# Mutating a minibinder against a DUF2746 domain-containing protein

The target is a DUF2746 domain-containing protein from Spirosoma aureum.

Target sequence: MEWTALFTDVLKLSPFVAALLYFLMTVWNTMRATQDALFTSMKENQAQGLQMQEKHIMAQNNSADANRQLASAIGDLKDHLSDKLDEVKSTLPRNGSPVRRTPASVEIPKAAA

Starting binder: SSEEAVRELIIKRRQAIAALERLKRKRREFQRRRAEAGPKPGSPELEEALREYEEASDELVEAQQKLADGALPIIKGLIEYLD

The two are predicted to dock like this:
Amino acid sequence: MEWTALFTDVLKLSPFVAALLYFLMTVWNTMRATQDALFTSMKENQAQGLQMQEKHIMAQNNSADANRQLASAIGDLKDHLSDKLDEVKSTLPRNGSPVRRTPASVEIPKAAA
Amino acid sequence: SSEEAVRELIIKRRQAIAALERLKRKRREFQRRRAEAGPKPGSPELEEALREYEEASDELVEAQQKLADGALPIIKGLIEYLD
């Protein structure tokens, strides 16, 4: 998955953003698991000949909409991160030095906020 | 604050997971009672299990919506931060 490579690169640049990205990925996985379970419920209602109530149909549509919105937002974040990483990599000076000192070597650890 | 938003999102994710596990339990209970009933028309116990299964599904949809609603502003804020 491109997310694994993206996460590694983000972690090198900002542990805070990487941690938040990891958490958002767990949220996305939870959303997918919930949608799979709801889809299973819908299929079982149909297979049993149960009549779908208008409220239940609206609830299932609302679930699909919420999942689509989150998936779209996650995709936008992925594209944004990829573009910013490409910009950073293309602007990094390479002058033959084995190691470029980075601000991270002198950064003060963030306090838990 | 953004820390409060993240903490609230953690809670919403835990609530969605709990609702998911409840749905799975109610699904198993419904399927068990249906199998016990066989070809016999619905019993009060089977109808109750069906109602509980449907209620768990509705609750999961609500938890899912809350989770998405909590996540979207955080994602948007992160995108703006990166700009």
């Amino acid at each position: 998955m491109e997310w694994t490579a993206l996460f590694t690169d983000v972690l090198k640049l900002s542990p805070f953003v990487a941690a938040l990205l990891y958490f958002l990925m767990t949220v996305w996985n939870t959303m997918r698991a919930t949608q799979d379970a709801l889809f299973t419920s819908m299929k079982e209602n149909q297979a049993q000949g149960l009549q779908m109530q208008e409220k239940h149909i609206m609830a299932q549509n609302n679930s699909a909409d919420a999942n689509r919105q989150l998936a779209s937002a996650i995709g936008d974040l992925k594209d944004h991160l990829s573009d910013k990483l490409d910009e950073v990599k293309s602007t990094l000076p390479r002058n033959g030095s084995p190691v470029r000192r980075t601000p991270a070597s002198v950064e003060i650890p963030k306090a838990a906020a | 604050s953004s820390e409060e938003a993240v903490r609230e999102l953690i809670i919403k994710r835990r609530q969605a997971i709990a609702a998911l596990e409840r749905l799975k339990r109610k699904r198993r209970e419904f399927q068990r009672r249906r199998a016990e009933a066989g070809p016999k028309p619905g019993s009060p116990e089977l109808e109750e299990a069906l109602r509980e299964y449907e209620e768990a599904s509705d609750e999961l949809v609500e938890a899912q919506q809350k989770l998405a609603d909590g996540a979207l502003p955080i994602i948007k804020g992160l995108i703006e931060y990166l700009d």

All structures and binding changes here are computed, and none has been confirmed by measurement.

## I17→Q + L67→W

Is this variant predicted to improve on the baseline, initially the starting binder?

Prediction: No, it is a large step backward. Binder L67 rests against target V27, T30 and M31. Tryptophan loses M31, and binder R13 loses its hydrogen bond to the target's T26 backbone, suggesting that the bulky ring disturbs the fit. Position 17 only grazes target T30 either way, though its mutation may contribute.

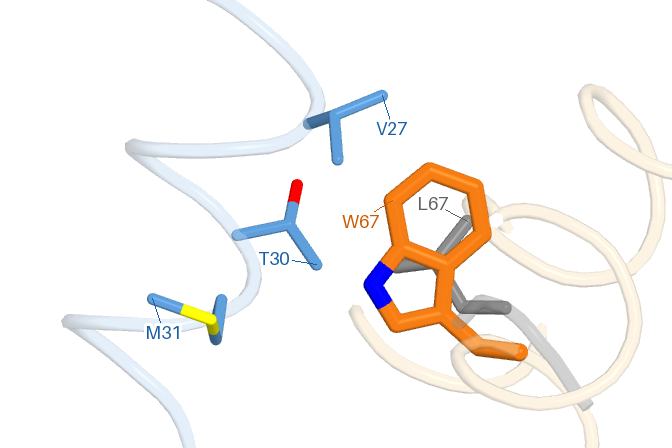
L67→W beside target V27, T30 and M31, with the old side chain gray, the new one orange and target residues blue. These views use one predicted model apiece and draw its polar contacts as dashes; some don't hold up in repeat predictions, and the text doesn't count them.

## E3→R + S57→N

Does this pair compromise predicted binding?

Prediction: No, it roughly matches the baseline, which stays. Binder position 3 makes no lasting contact. S57, in the binder's second helix, skims target L38 and S41; asparagine reaches target H56 without evident benefit.

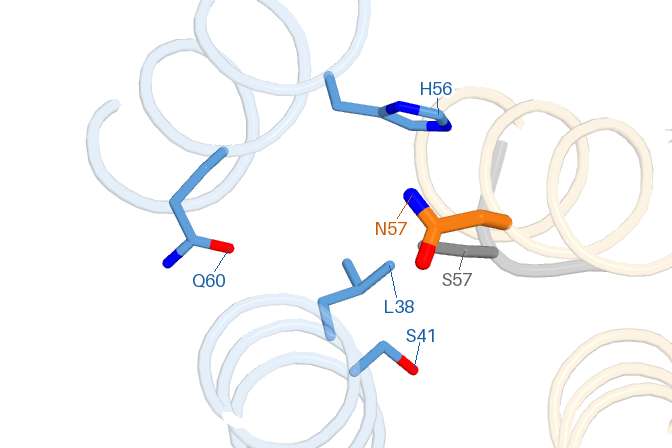
S57→N with target L38, S41, H56 and Q60.

## E54→D + S57→F

Are these mutations likely to hurt the interaction?

Prediction: No, they should help, and both enter the baseline. Binder F57 packs against target L38, S41, M42 and H56, plausibly burying a largely hydrophobic patch that serine cannot cover. Binder D54 hydrogen-bonds to target H56, where glutamate had no stable contact, so either mutation could contribute.

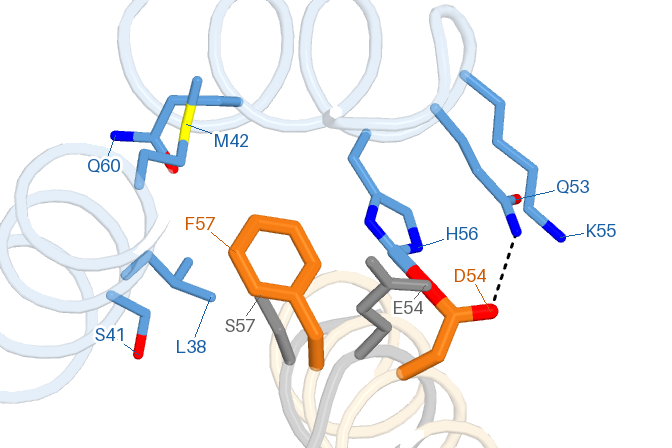
S57→F + E54→D near target L38, S41, M42 and H56.

## L9→V + R27→D

Would this variant be expected to bind less well?

Prediction: No, about as well, so the baseline stands. In the binder's first helix, V9 keeps target F23 but loses V27. Binder D27 gives up hydrogen bonds to target A37 and S41, and replaces a salt bridge to target E44 with like charges side by side. The contacts do not explain this tolerance.

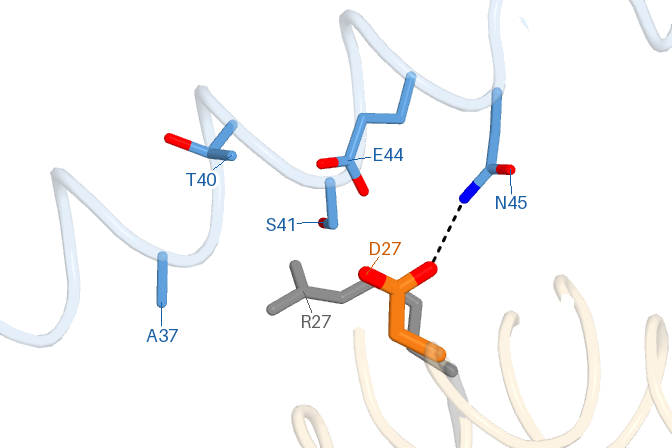
R27→D with target A37, S41 and E44.

## D54→E + I79→K

Briefly, what happens to modelled binding?

Prediction: Little changes, and neither mutation is kept. Binder position 54 trades target H56 for M52. K79 loses target D76 but still lies against L77 and H80, gaining a backbone hydrogen bond with the latter. Lysine's long hydrocarbon stem may stand in for isoleucine.

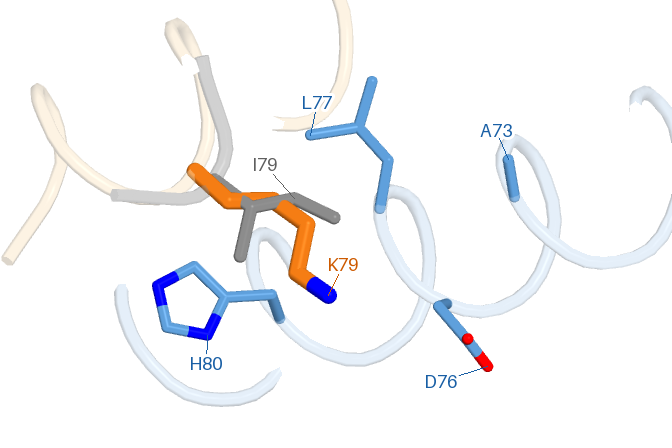
I79→K with target D76, L77 and H80.

## I74→V + I75→V

Do these mutations reduce predicted affinity?

Prediction: No, they leave it near the baseline, which stays. Binder V74 settles against target L24, which isoleucine only brushes. V75 retains target L24, A73 and L77 and adds target I74. Smaller branched hydrophobic residues apparently suffice.

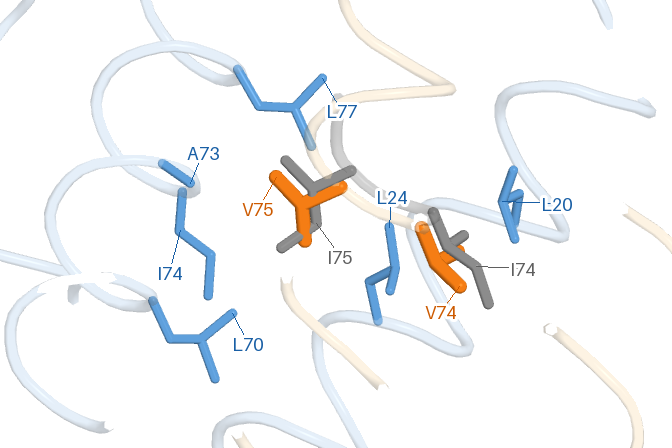
I74→V + I75→V among target L20, L24, A73, I74 and L77.

## I10→A + V61→L

Is this pair predicted to be an improvement?

Prediction: No, it is roughly equal and is set aside. Binder A10 still meets target F23, as isoleucine does. L61 keeps target A59 but loses L38, so the longer side chain buys no new partner.

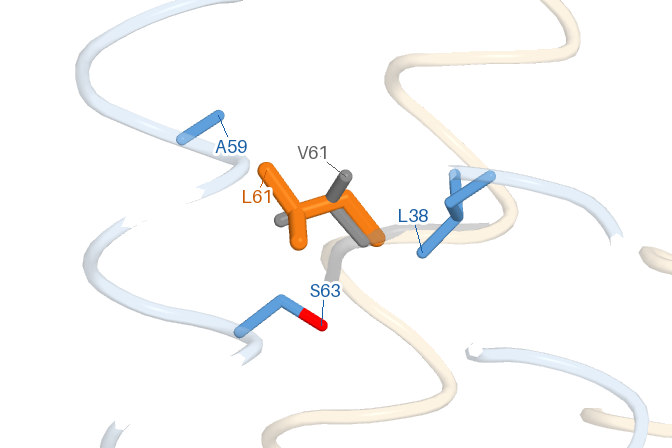
V61→L with target L38, A59 and S63.

## D54→E + L72→K

Does this combination compromise computed binding?

Prediction: No, it about matches the baseline, which remains. Binder position 54 loses its hold on target H56. Position 72 exchanges packing against target Q69 and L70 for a hydrogen bond to Q69, perhaps an even trade.

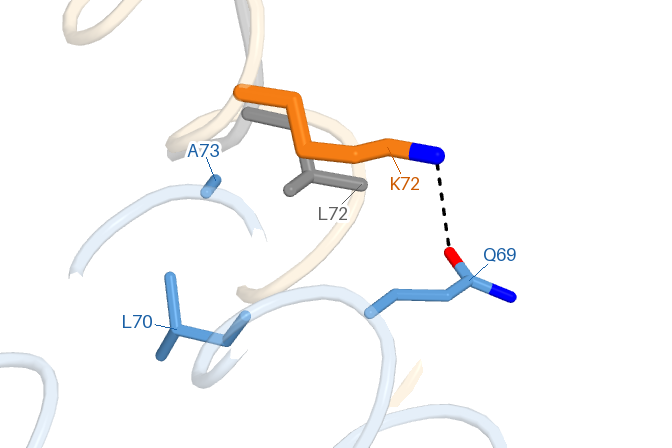
L72→K with target Q69, L70 and A73.

## D54→E + Q64→K

Is this step likely to hurt the interaction?

Prediction: No, it should help, and it becomes the baseline. Binder Q64 hydrogen-bonds to target T34, S63 and the M31 backbone. Lysine instead bonds to Q35, S63 and N67, while its packing extends from M31 and T34 to Q35 and L38. A long stem with a hydrogen-donating tip seems to suit this mixed surface. Binder E54 touches target H56 without aspartate's hydrogen bond; since D54→E brings no gain in earlier pairs, K64 is the likelier cause.

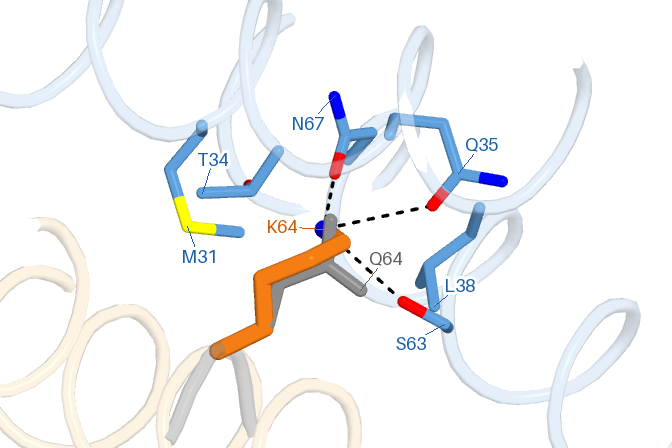
Q64→K among target M31, T34, Q35, L38, S63 and N67.

## L9→W + Q31→E

Would this variant be expected to bind less well?

Prediction: Yes, less well, so it is dropped. Binder W9 adds target L24 to leucine's F23 and V27. Binder E31 preserves a hydrogen bond to target Q48 but brings negative charge near target E44, whose salt bridge with binder R27 disappears. Repulsion or tryptophan's bulk could be responsible, although R27→D shows that a nearby acid can be tolerated.

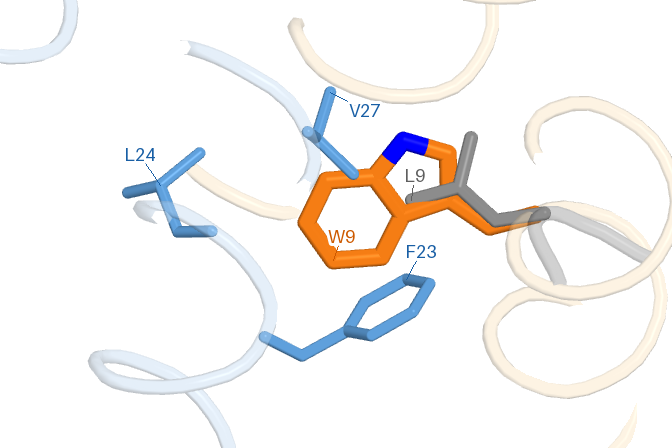
L9→W with target F23, L24 and V27.

## Q31→N + F57→Y

In brief, how does modelled binding respond?

Prediction: It barely moves, and the baseline holds. Binder N31 maintains the hydrogen bond to target Q48. Y57 loses target M42, keeps L38, S41 and H56, and hydrogen-bonds to Q60. Either aromatic ring appears to fit.

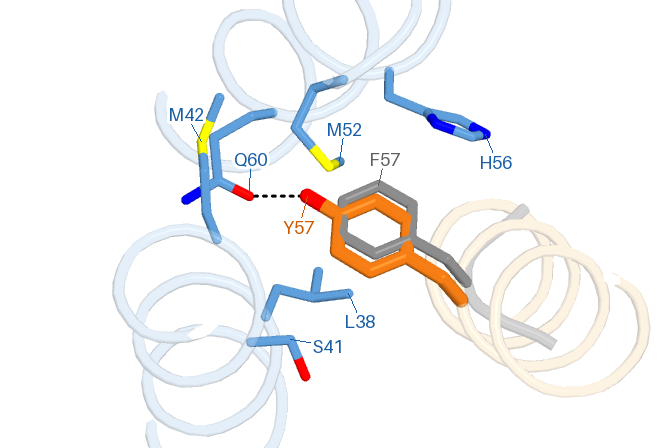
F57→Y near target L38, S41, M42, H56 and Q60.

## L60→M + K64→L

Does this pair reduce predicted affinity?

Prediction: Yes, and it is discarded. Binder M60 retains leucine's contacts with target T34 and L38. L64 touches only target M31 and S63, and its side chain cannot form lysine's hydrogen bonds to Q35, S63 and N67. That loss is the more probable explanation.

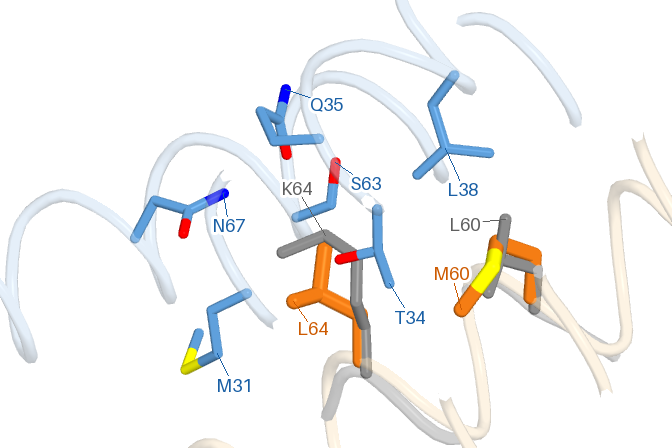
K64→L + L60→M near target M31, T34, Q35, S63 and N67.

## L9→D + E54→Q

Is this variant predicted to beat the baseline?

Prediction: No, they are about level, and the baseline stays. Binder D9 keeps target F23 but loses V27, while Q54 lets go of target H56. Neither lost contact appears essential.

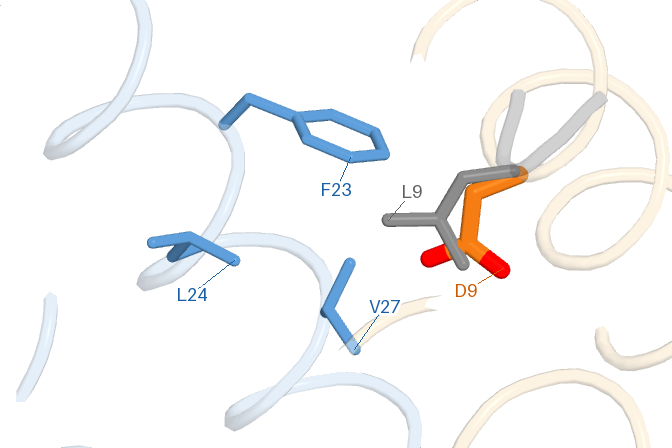
L9→D with target F23, L24 and V27.

## L9→F + F30→E

Do these mutations compromise computed binding?

Prediction: Yes, severely, and they are rejected. In the baseline, binder L9 meets target F23 and V27, and binder F30 rests on L50 in a target loop. The variant cannot be placed reliably on the target, so no new contacts explain the drop. Crowding at 9 or charge replacing a hydrophobic ring at 30 are both possibilities.

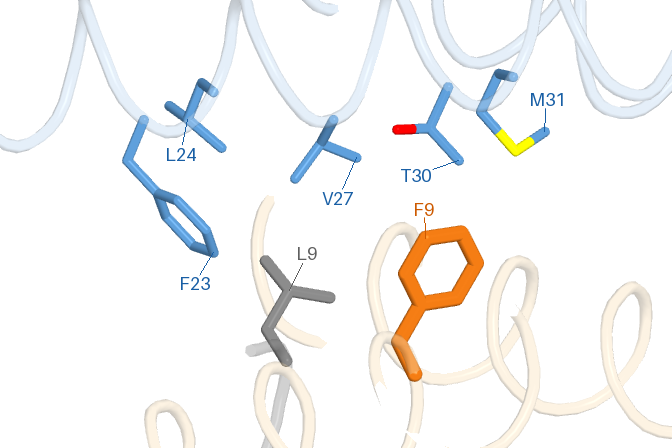
L9→F, with the variant laid onto the baseline's pose, near target F23, L24 and V27.

## L78→Y + I79→L

Is this pair likely to hurt the interaction?

Prediction: Yes, it probably does, so the baseline stays. Near the binder's C-terminus, L78 contacts target V17, L20 and L77; tyrosine keeps only L20. L79 preserves isoleucine's contacts with target D76, L77 and H80, which points toward a poor fit for the large, polar-tipped ring at 78.

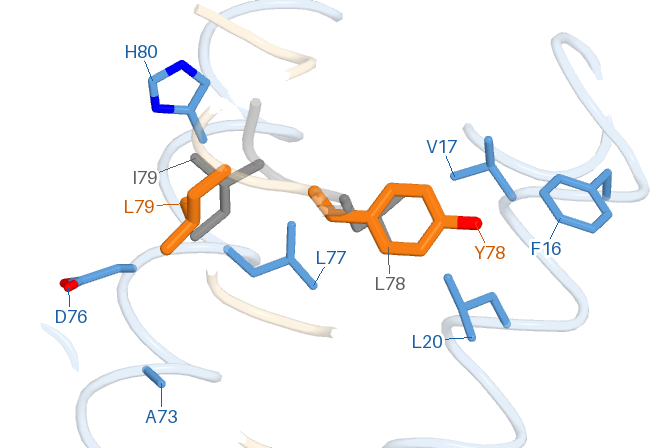
L78→Y + I79→L near target V17, L20, D76, L77 and H80.

## R27→M + L78→V

Would this variant be expected to bind less well?

Prediction: No, about as well, and it is not adopted. Binder M27 still touches target S41 but forfeits the hydrogen bond there and the salt bridge to target E44. V78 loses target V17 yet, unlike tyrosine, holds both L20 and L77, which may be enough.

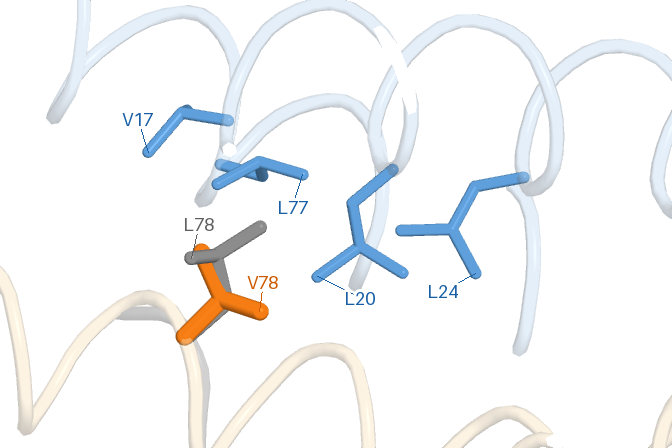
L78→V with target V17, L20, L24 and L77.

## L67→F + A71→G

Briefly, what is the modelled effect on binding?

Prediction: It is greatly impaired, and the baseline remains. Binder F67 keeps target V27, T30 and M31, but binder L9 loses target V27, I10 loses target F23, and R13 loses its bond to the target's T26 backbone. As with tryptophan, the ring may displace the binder's first helix. Position 71 has only glancing contact, but glycine could also destabilize the second helix.

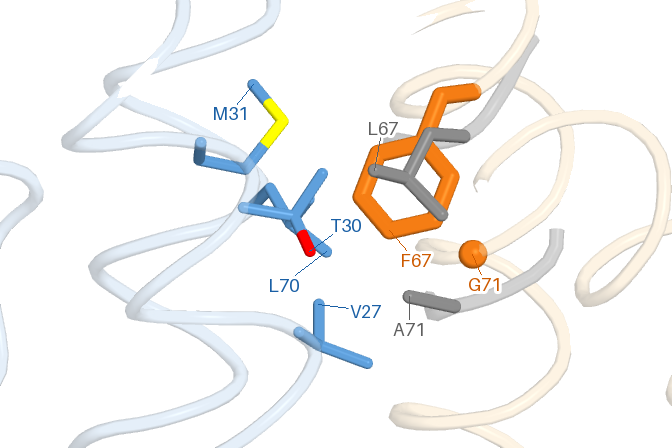
L67→F + A71→G near target V27, T30, M31 and L70.

## I10→Y + A16→S

Do these mutations reduce predicted affinity?

Prediction: No, it stays much the same, and neither is kept. Binder Y10 meets target F23, as isoleucine and alanine do, suggesting a permissive site. Position 16 merely skims target T30 and T34 with either residue.

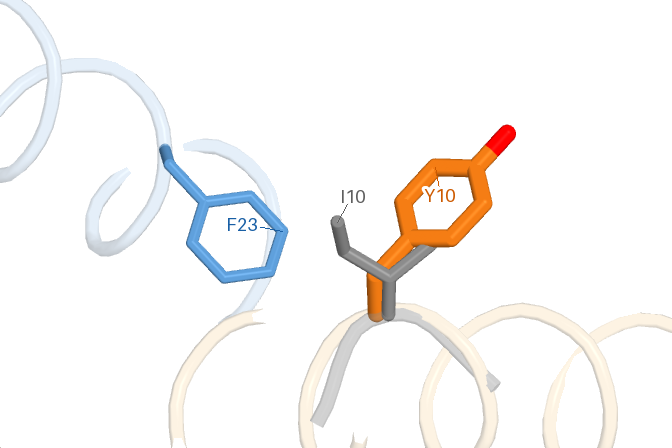
I10→Y beside target F23.

## The resulting design

The best design comes from D54→E + Q64→K and is predicted to bind better than the start, with a confidently modelled interface. Binder position 54 is back to glutamate, leaving S57→F + Q64→K as the net mutations.

Final binder: SSEEAVRELIIKRRQAIAALERLKRKRREFQRRRAEAGPKPGSPELEEALREYEEAFDELVEAKQKLADGALPIIKGLIEYLD

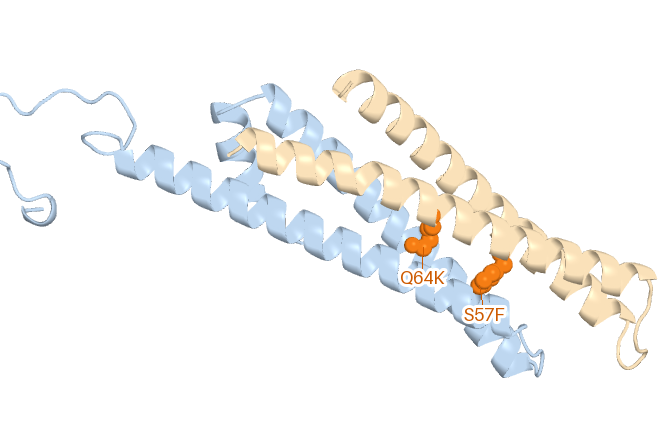
The final complex, with the target pale blue, the binder pale orange and side chains that differ from the start as orange spheres.

## What the target wants

The predictions favor an aromatic residue at binder position 57, covering target L38, S41 and H56, and lysine at 64, reaching target Q35, S63 and N67. They also favor keeping leucine at binder 67 against target V27, T30 and M31, beside the contacts of binder R13, and aliphatic residues at binder 75 and 78 against target L20, L24 and L77. Binder F30 is prudent to retain, while positions 10, 27, 54 and 72 appear permissive.

Variants with aromatic rings at binder 9, 67 or 78, leucine at 64, glutamate at 30 or 31, glutamine at 17 or glycine at 71 are disfavored. Every step pairs mutations, so each individual preference remains an inference.